A binder to this site on the citrate lyase acyl carrier protein of Pseudomonadota must cover strands and adjoining loops where small, nonpolar side chains lie among charges and exposed backbone. The problem is to bury the nonpolar surface without leaving polar groups short of partners. All structures and binding effects here are computed rather than measured.

Target: MLIRKESVAGTVESSDVMVYVAPAASGVSLEVNSSVGKQFDAQIRATVHEVLAQLGVTAVALKLEDRGALDCVLRARLKAALLRATDEPVDWGKVL

Starting nanobody: EVQLVESGGGLVQAGGSLRLSCVASGIISDDNTMAWYRQPPGNERDWVATIFGGIPNYADSVKGRFTVSRDNAKNTLYLQMNSLEPEDTATYYCWDHKREIWGQGTLVTVSS

A model of the two together, with the target as the first chain:
């Protein structure tokens, strides 16, 4: 899946995460800003890479503004933003 | 044909500051993603910073020290680099997503 444009999903409200997506020249360019401290940083980053692998995204710029989102919320916001940033048809079997 | 030309590199002591410029020969705008990458001597190219729609995005290693910005009136992308460390020594490249082009790079050397 190619990231062809910018997108955003989510909010900066409590228990949510704002996900910004942009194209990258190569690799995963990830910035994580979390209000719940650095102890969850590794978990957030692992979830991001898992979702990228699931969708077949190898080059992307991501900025996360996390306010304590549950893992399921983070996954939903990531998928929404990534799918909005592609011109490819959505395969709901892979997304769900 | 659009080209990107980086400038502002040089030798600087650790703790110092530099501002890099990337001048585009064509119009740039907020709806285009641009980025800075760097290649340390003998290593692969690393991501430094991205800007899209006025939103900056930074690698952990430079966050709080570097600022990416652009001036669309001057067709120029900037990278303000403060509190430079020897690990910041690299050739810095400007990238334009919409045009799929790179600049030729500008060398930054940070001495300890």
């Amino acid at each position: 899946m190619l990231i062809r444009k910018e997108s955003v999903a989510g909010t900066v409200e409590s228990s949510d995460v704002m996900v910004y997506v942009a194209p990258a020249a190569s690799g995963v360019s990830l910035e994580v800003n979390s209000s719940v401290g650095k102890q969850f940083d590794a978990q957030i980053r692992a979830t991001v890479h898992e979702v990228l692998a699931q969708l077949g995204v190898t080059a992307v710029a991501l900025k996360l503004e996390d306010r304590g989102a549950l893992d399921c919320v983070l996954r939903a916001r990531l998928k929404a933003a990534l799918l909005r940033a592609t011109d490819e048809p959505v395969d709901w079997g892979k997304v769900l | 044909e659009v080209q990107l030309v980086e400038s502002g590199g040089g030798l600087v002591q650790a703790g110092g500051s530099l501002r890099l410029s990337c001048v585009a020969s064509g119009i740039i705008s907020d709806d285009n993603t641009m980025a800075w990458y760097r290649q340390p001597p003998g290593n692969e190219r690393d991501w430094v910073a991205t800007i899209f729609g006025g939103i900056p995005n930074y690698a952990d290693s430079v966050k709080g020290r570097f600022t990416v910005s652009r001036d669309n009136a001057k067709n120029t992308l900037y990278l303000q680099m403060n509190s430079l460390e020897p690990e910041d020594t690299a050739t810095y490249y400007c990238w334009d997503h919409k045009r799929e082009i790179w600049g030729q790079g500008t060398l930054v050397t940070v001495s300890s």

Numbering runs sequentially along each chain, without an antibody scheme, and mutations are always in the binder.

In the starting model, the binder's CDR1 hydrogen-bonds to target Glu6, while CDR2 lies against the strands and CDR3 against the target loop from Pro23 to Ala25. Framework residues add packing and salt bridges. This design is the current lead until a step improves on it.

With P56A in place, predicted binding is stronger than for the starting design. In CDR2, Ala56 keeps the backbone hydrogen bond that proline makes to target Lys63. The contacts do not explain the gain, though removing the ring may let the backbone relax. The mutation is carried forward.

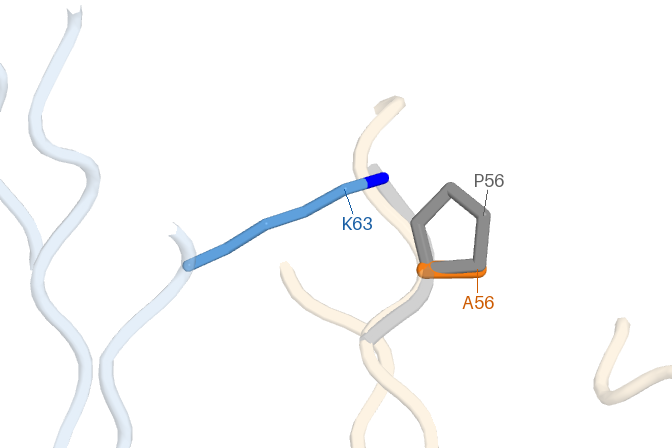
P56A beside target Lys63, with the old side chain gray, the new one orange and target residues blue. Only one of the repeated predictions is pictured each time, with dashes for its possible hydrogen bonds; a bond that most other predictions lack is treated as absent in the text.

After T50F, predicted affinity is much lower. Thr50 in CDR2 only grazes target Ala61, and with phenylalanine there the binder has no reliable placement. The ring may not fit among its present neighbors.

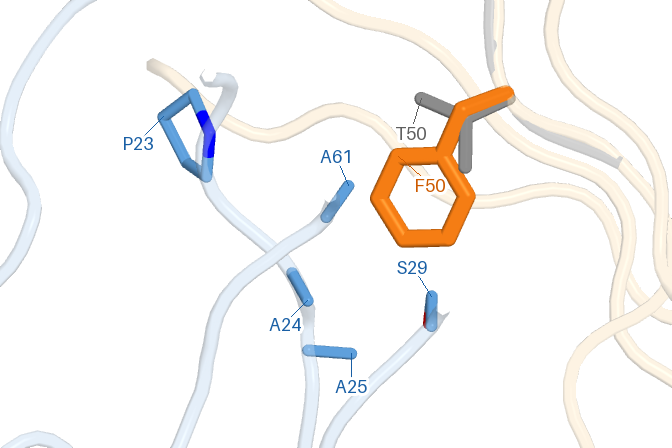
T50F on the earlier pose, with target Pro23 to Ala25, Ser29 and Ala61.

Relative to the current lead, N32D makes the modeled interaction neither stronger nor weaker. Both side chains at this CDR1 position just brush target Glu6, perhaps too lightly for the added charge to matter. Asn32 stays.

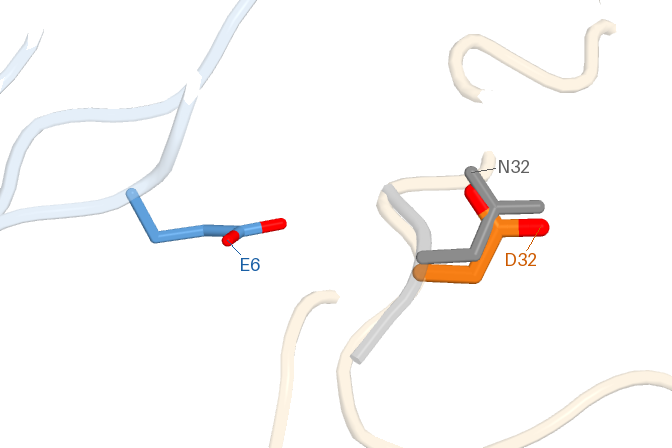
N32D with target Glu6.

When D31S is modeled, the complex is stabilized. Asp31 in CDR1 lies at the fringe of target Glu6, whereas serine makes no lasting contact. Relief of repulsion between carboxylates is a plausible cause. Ser31 joins the current lead.

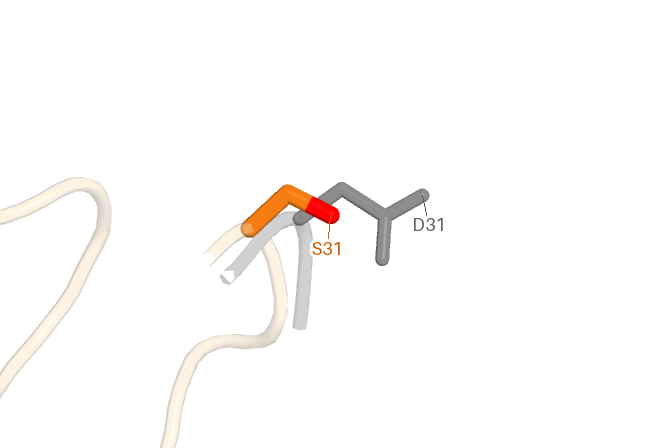
Close-up of D31S.

Computation places W95E far below the current lead. Trp95 in CDR3 covers target Pro23, Ala24 and Ala25, and the glutamate variant finds no convincing pose. This nonpolar loop probably needs the broad ring and offers little to a charge.

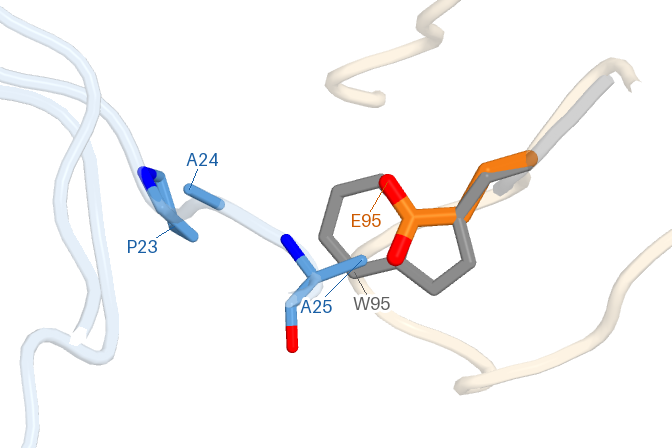
W95E on the earlier pose, with target Pro23 to Ala25.

With F52Y in place, predicted binding is much weaker. Phe52 in CDR2 rests against target Glu6, Tyr20 and Ala22, but tyrosine loses these contacts and only skims target Lys63. The added hydroxyl seems to lack room or a partner in the original site.

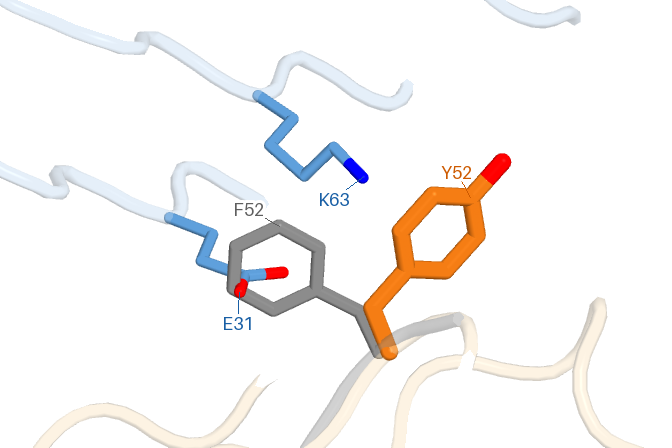
F52Y with target Glu31 and Lys63, the old binder laid onto the new pose.

After S31I, computed affinity is far lower. Ser31 has no persistent target contact, yet isoleucine leaves the binding mode uncertain. The contacts give no explanation, although a branched hydrophobic group could disturb CDR1.

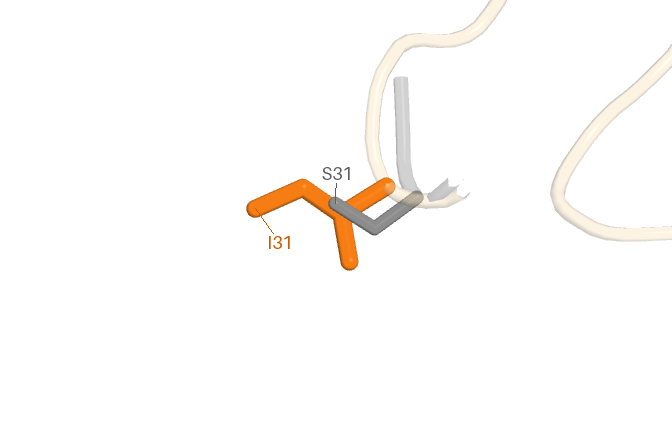
S31I on the earlier pose.

Relative to the current lead, T33S/I55T makes the predicted interaction much weaker. Thr33 in CDR1 hydrogen-bonds to target Glu6 and touches Pro23, while Ile55 in CDR2 leans on target Tyr20. The variant has no dependable pose. Both mutations trim nonpolar surface, and either could be responsible.

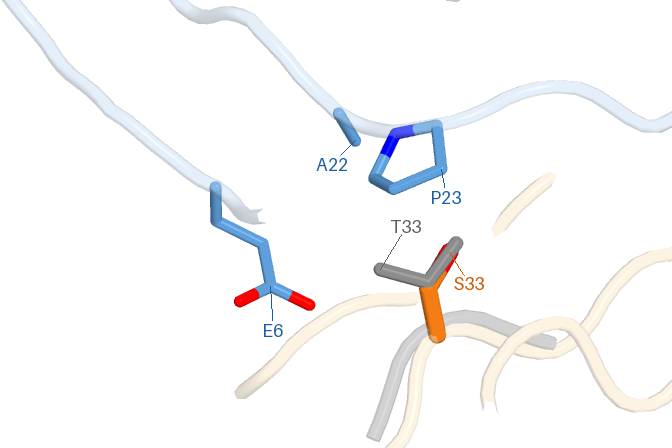
T33S on the earlier pose, with target Glu6, Ala22 and Pro23.

When F52S/N57L is modeled, the complex is about as stable as before. Ser52 retains only faint contact with target Glu6 and Ala22. In CDR2, Leu57 trades asparagine's hydrogen bonds to the backbone of target Ser29 and Leu62 for packing against Ala61, Leu62 and Lys63. A gain there may offset the lost ring, but neither mutation is kept.

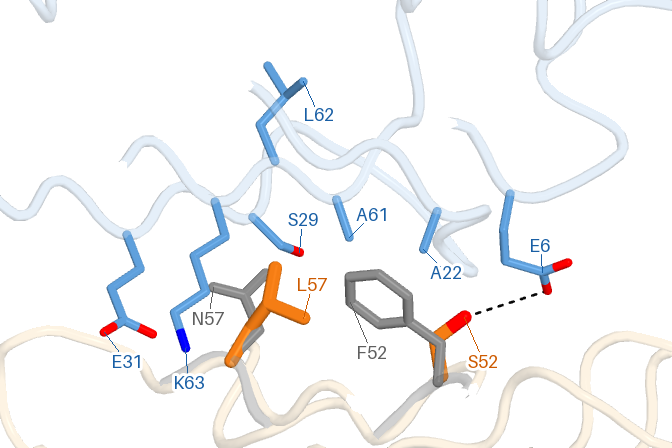
F52S/N57L with target Glu6, Ala22, Ser29, Glu31 and Ala61 to Lys63.

Computation places I55L below the current lead. Leucine meets target Tyr20 just as isoleucine does, so the contacts do not account for the loss. The position of the side-chain branch may matter.

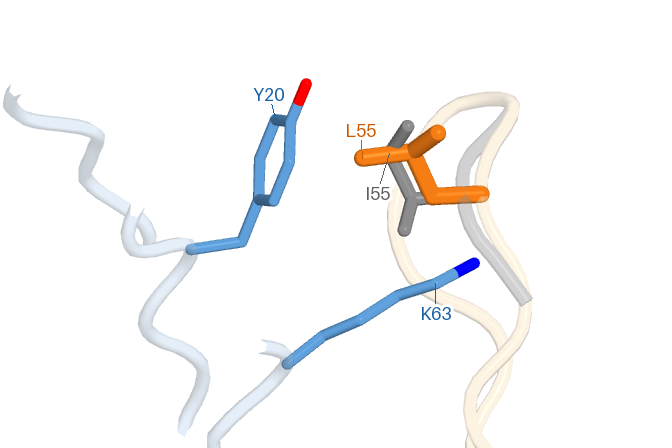
I55L with target Tyr20 and Lys63.

With F52G in place, predicted binding is weaker. Glycine gives up the packing on target Tyr20 and Ala22 and scarcely reaches Glu6. Binder Thr33 gains a backbone hydrogen bond to target Glu6, apparently too little to replace the ring.

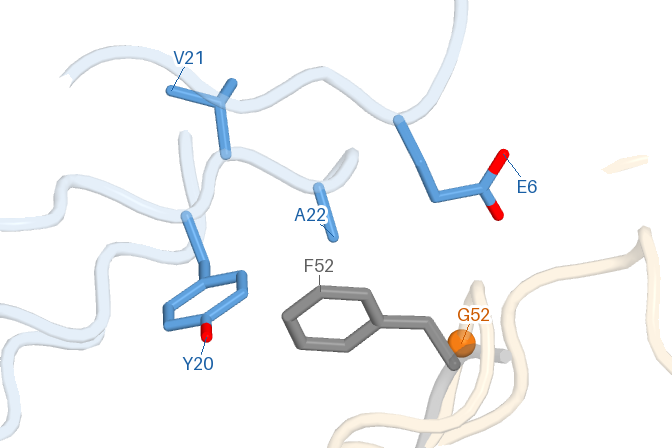
F52G with target Glu6 and Tyr20 to Ala22.

After T50F/N57V, predicted affinity is higher. Phe50 spans target Ala24, Ser29 and Ala61, while Val57 gives up asparagine's hydrogen bonds and rests on target Lys63. Binder Thr33 adds a backbone hydrogen bond to target Glu6, and binder Phe52 reaches target Val21. Since T50F alone is so costly, valine may make room for the ring near target Ser29. Both mutations are carried forward.

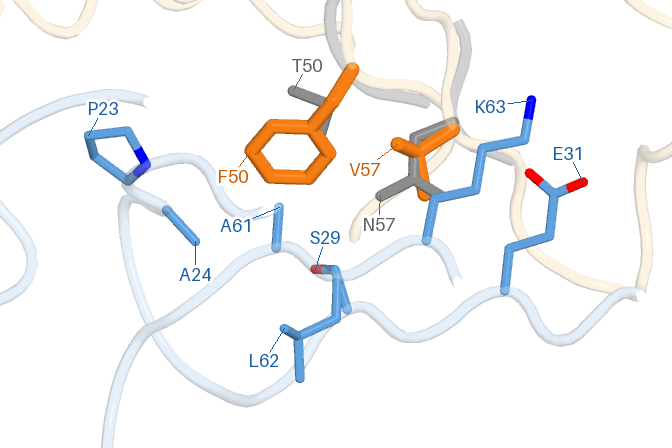
T50F/N57V with target Pro23, Ala24, Ser29, Glu31 and Ala61 to Lys63.

Relative to the current lead, W95R makes the computed interaction far weaker. The tryptophan's cover over target Pro23 to Ala25 is gone, and no clear pose emerges. With both charges faring badly, the loop appears to need a nonpolar face.

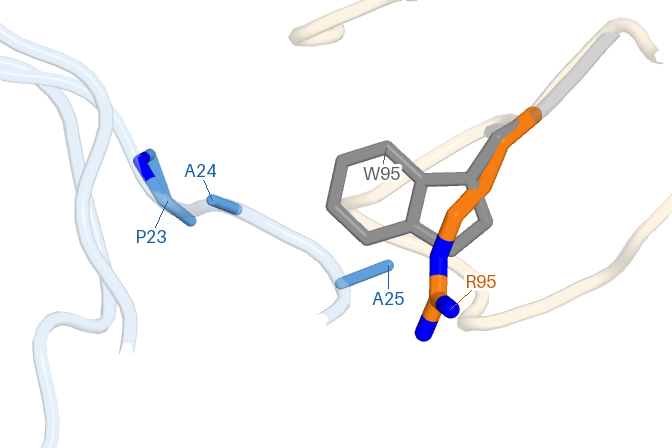
W95R on the earlier pose, with target Pro23 to Ala25.

When S31E/F52L is modeled, the complex is destabilized. Ser31 now grazes target Glu6, but glutamate in its place holds no contact. Leu52 keeps target Glu6 and Ala22 while losing Tyr20 and Val21, and binder Thr33 loses its backbone hydrogen bond. The restored charge, the smaller side chain or both could be the cause.

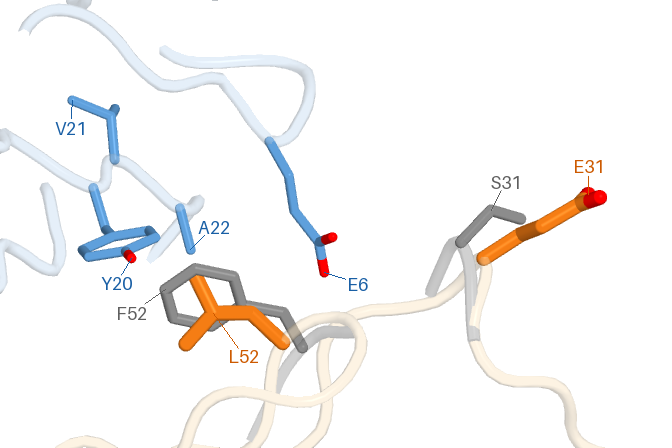
S31E/F52L with target Glu6 and Tyr20 to Ala22.

Computation places F50W/F52L far below the current lead. Both phenylalanines that pack on the target are replaced, and the binder cannot be positioned with confidence. Tryptophan may be too large for the space by target Ala24, Ser29 and Ala61, but its effect is not separated from leucine's.

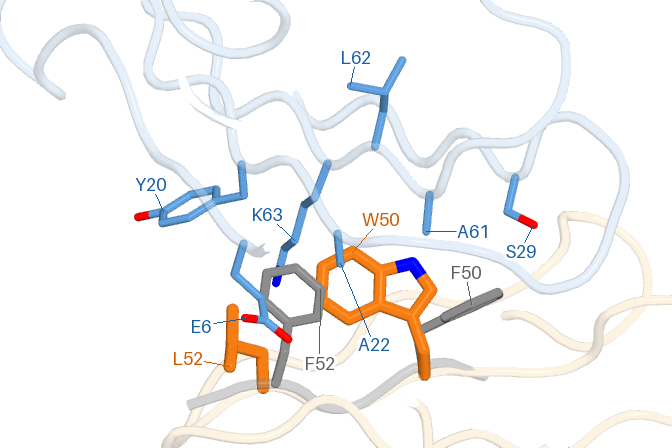
F50W/F52L with target Glu6, Tyr20, Ala22, Ser29 and Ala61 to Lys63.

With V57N in place, predicted binding is much weaker. Valine's packing on target Lys63 is lost, along with any reliable pose. This reversion again pairs binder Phe50 with Asn57, supporting the inference that the two are incompatible.

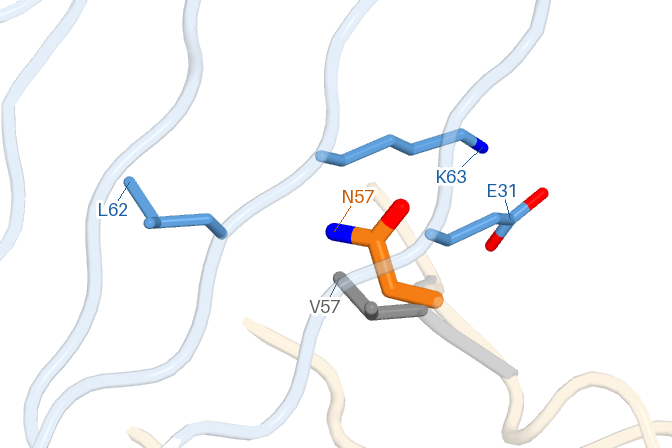
V57N on the earlier pose, with target Glu31, Leu62 and Lys63.

After I55M/W95F, computed affinity is far lower. The mutations alter the side chains lying on target Tyr20 and on Pro23 to Ala25, and the pose becomes uncertain. Methionine may be too flexible or phenylalanine too small, and this step cannot distinguish them.

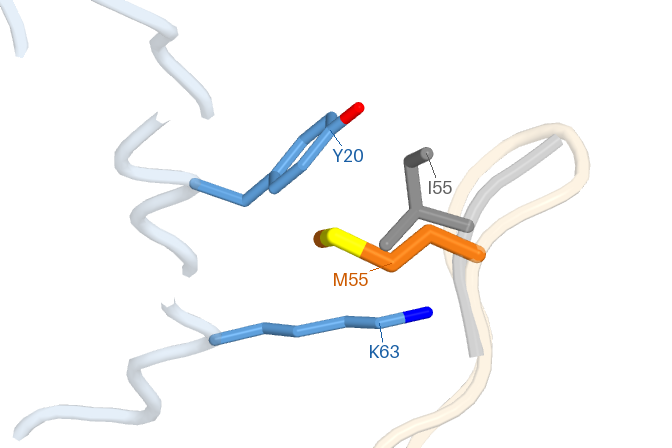
I55M with target Tyr20 and Lys63.

The best design carries D31S/T50F/P56A/N57V. Its interface is modeled with confidence, and its predicted binding is far stronger than at the start.

Final sequence: EVQLVESGGGLVQAGGSLRLSCVASGIISDSNTMAWYRQPPGNERDWVAFIFGGIAVYADSVKGRFTVSRDNAKNTLYLQMNSLEPEDTATYYCWDHKREIWGQGTLVTVSS

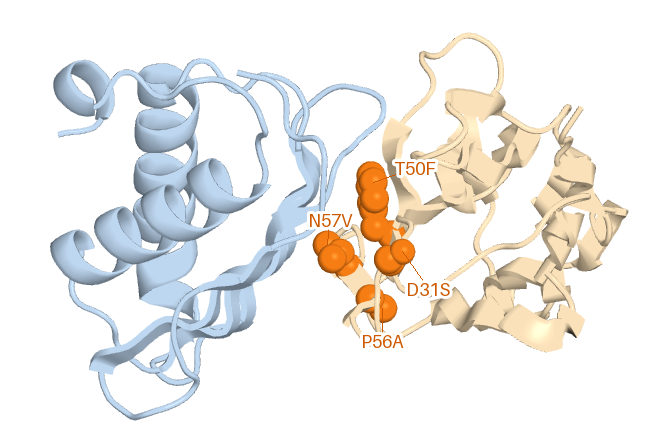
The final complex, with the target pale blue, the binder pale orange and the changed side chains as orange spheres.

The predictions favor closely fitted aromatic side chains on this target: binder Trp95 over the loop from Pro23 to Ala25, Phe52 against Glu6 and Tyr20 to Ala22, and Phe50 against Ala24, Ser29 and Ala61. Phe50 is favored with valine at binder position 57, and strongly disfavored with asparagine. Isoleucine is preferred at 55, alanine at 56 and a small, neutral serine at 31.

Around this packing, the model retains hydrogen bonds from binder Thr33 to target Glu6 and from binder His97 to the backbone of target Arg4. Framework Tyr37, Trp47 and Trp102 add packing, while binder Asp60 and Lys63 form salt bridges with target Arg45 and Glu31, respectively. Of these, only Thr33 is varied, and never alone.

The predictions argue against a charge at binder position 95, tyrosine or glycine at 52, leucine at 55, and isoleucine or aspartate at 31. They also favor judging positions 50 and 57 together, since a ring that is costly beside one neighbor can belong to the best design beside another.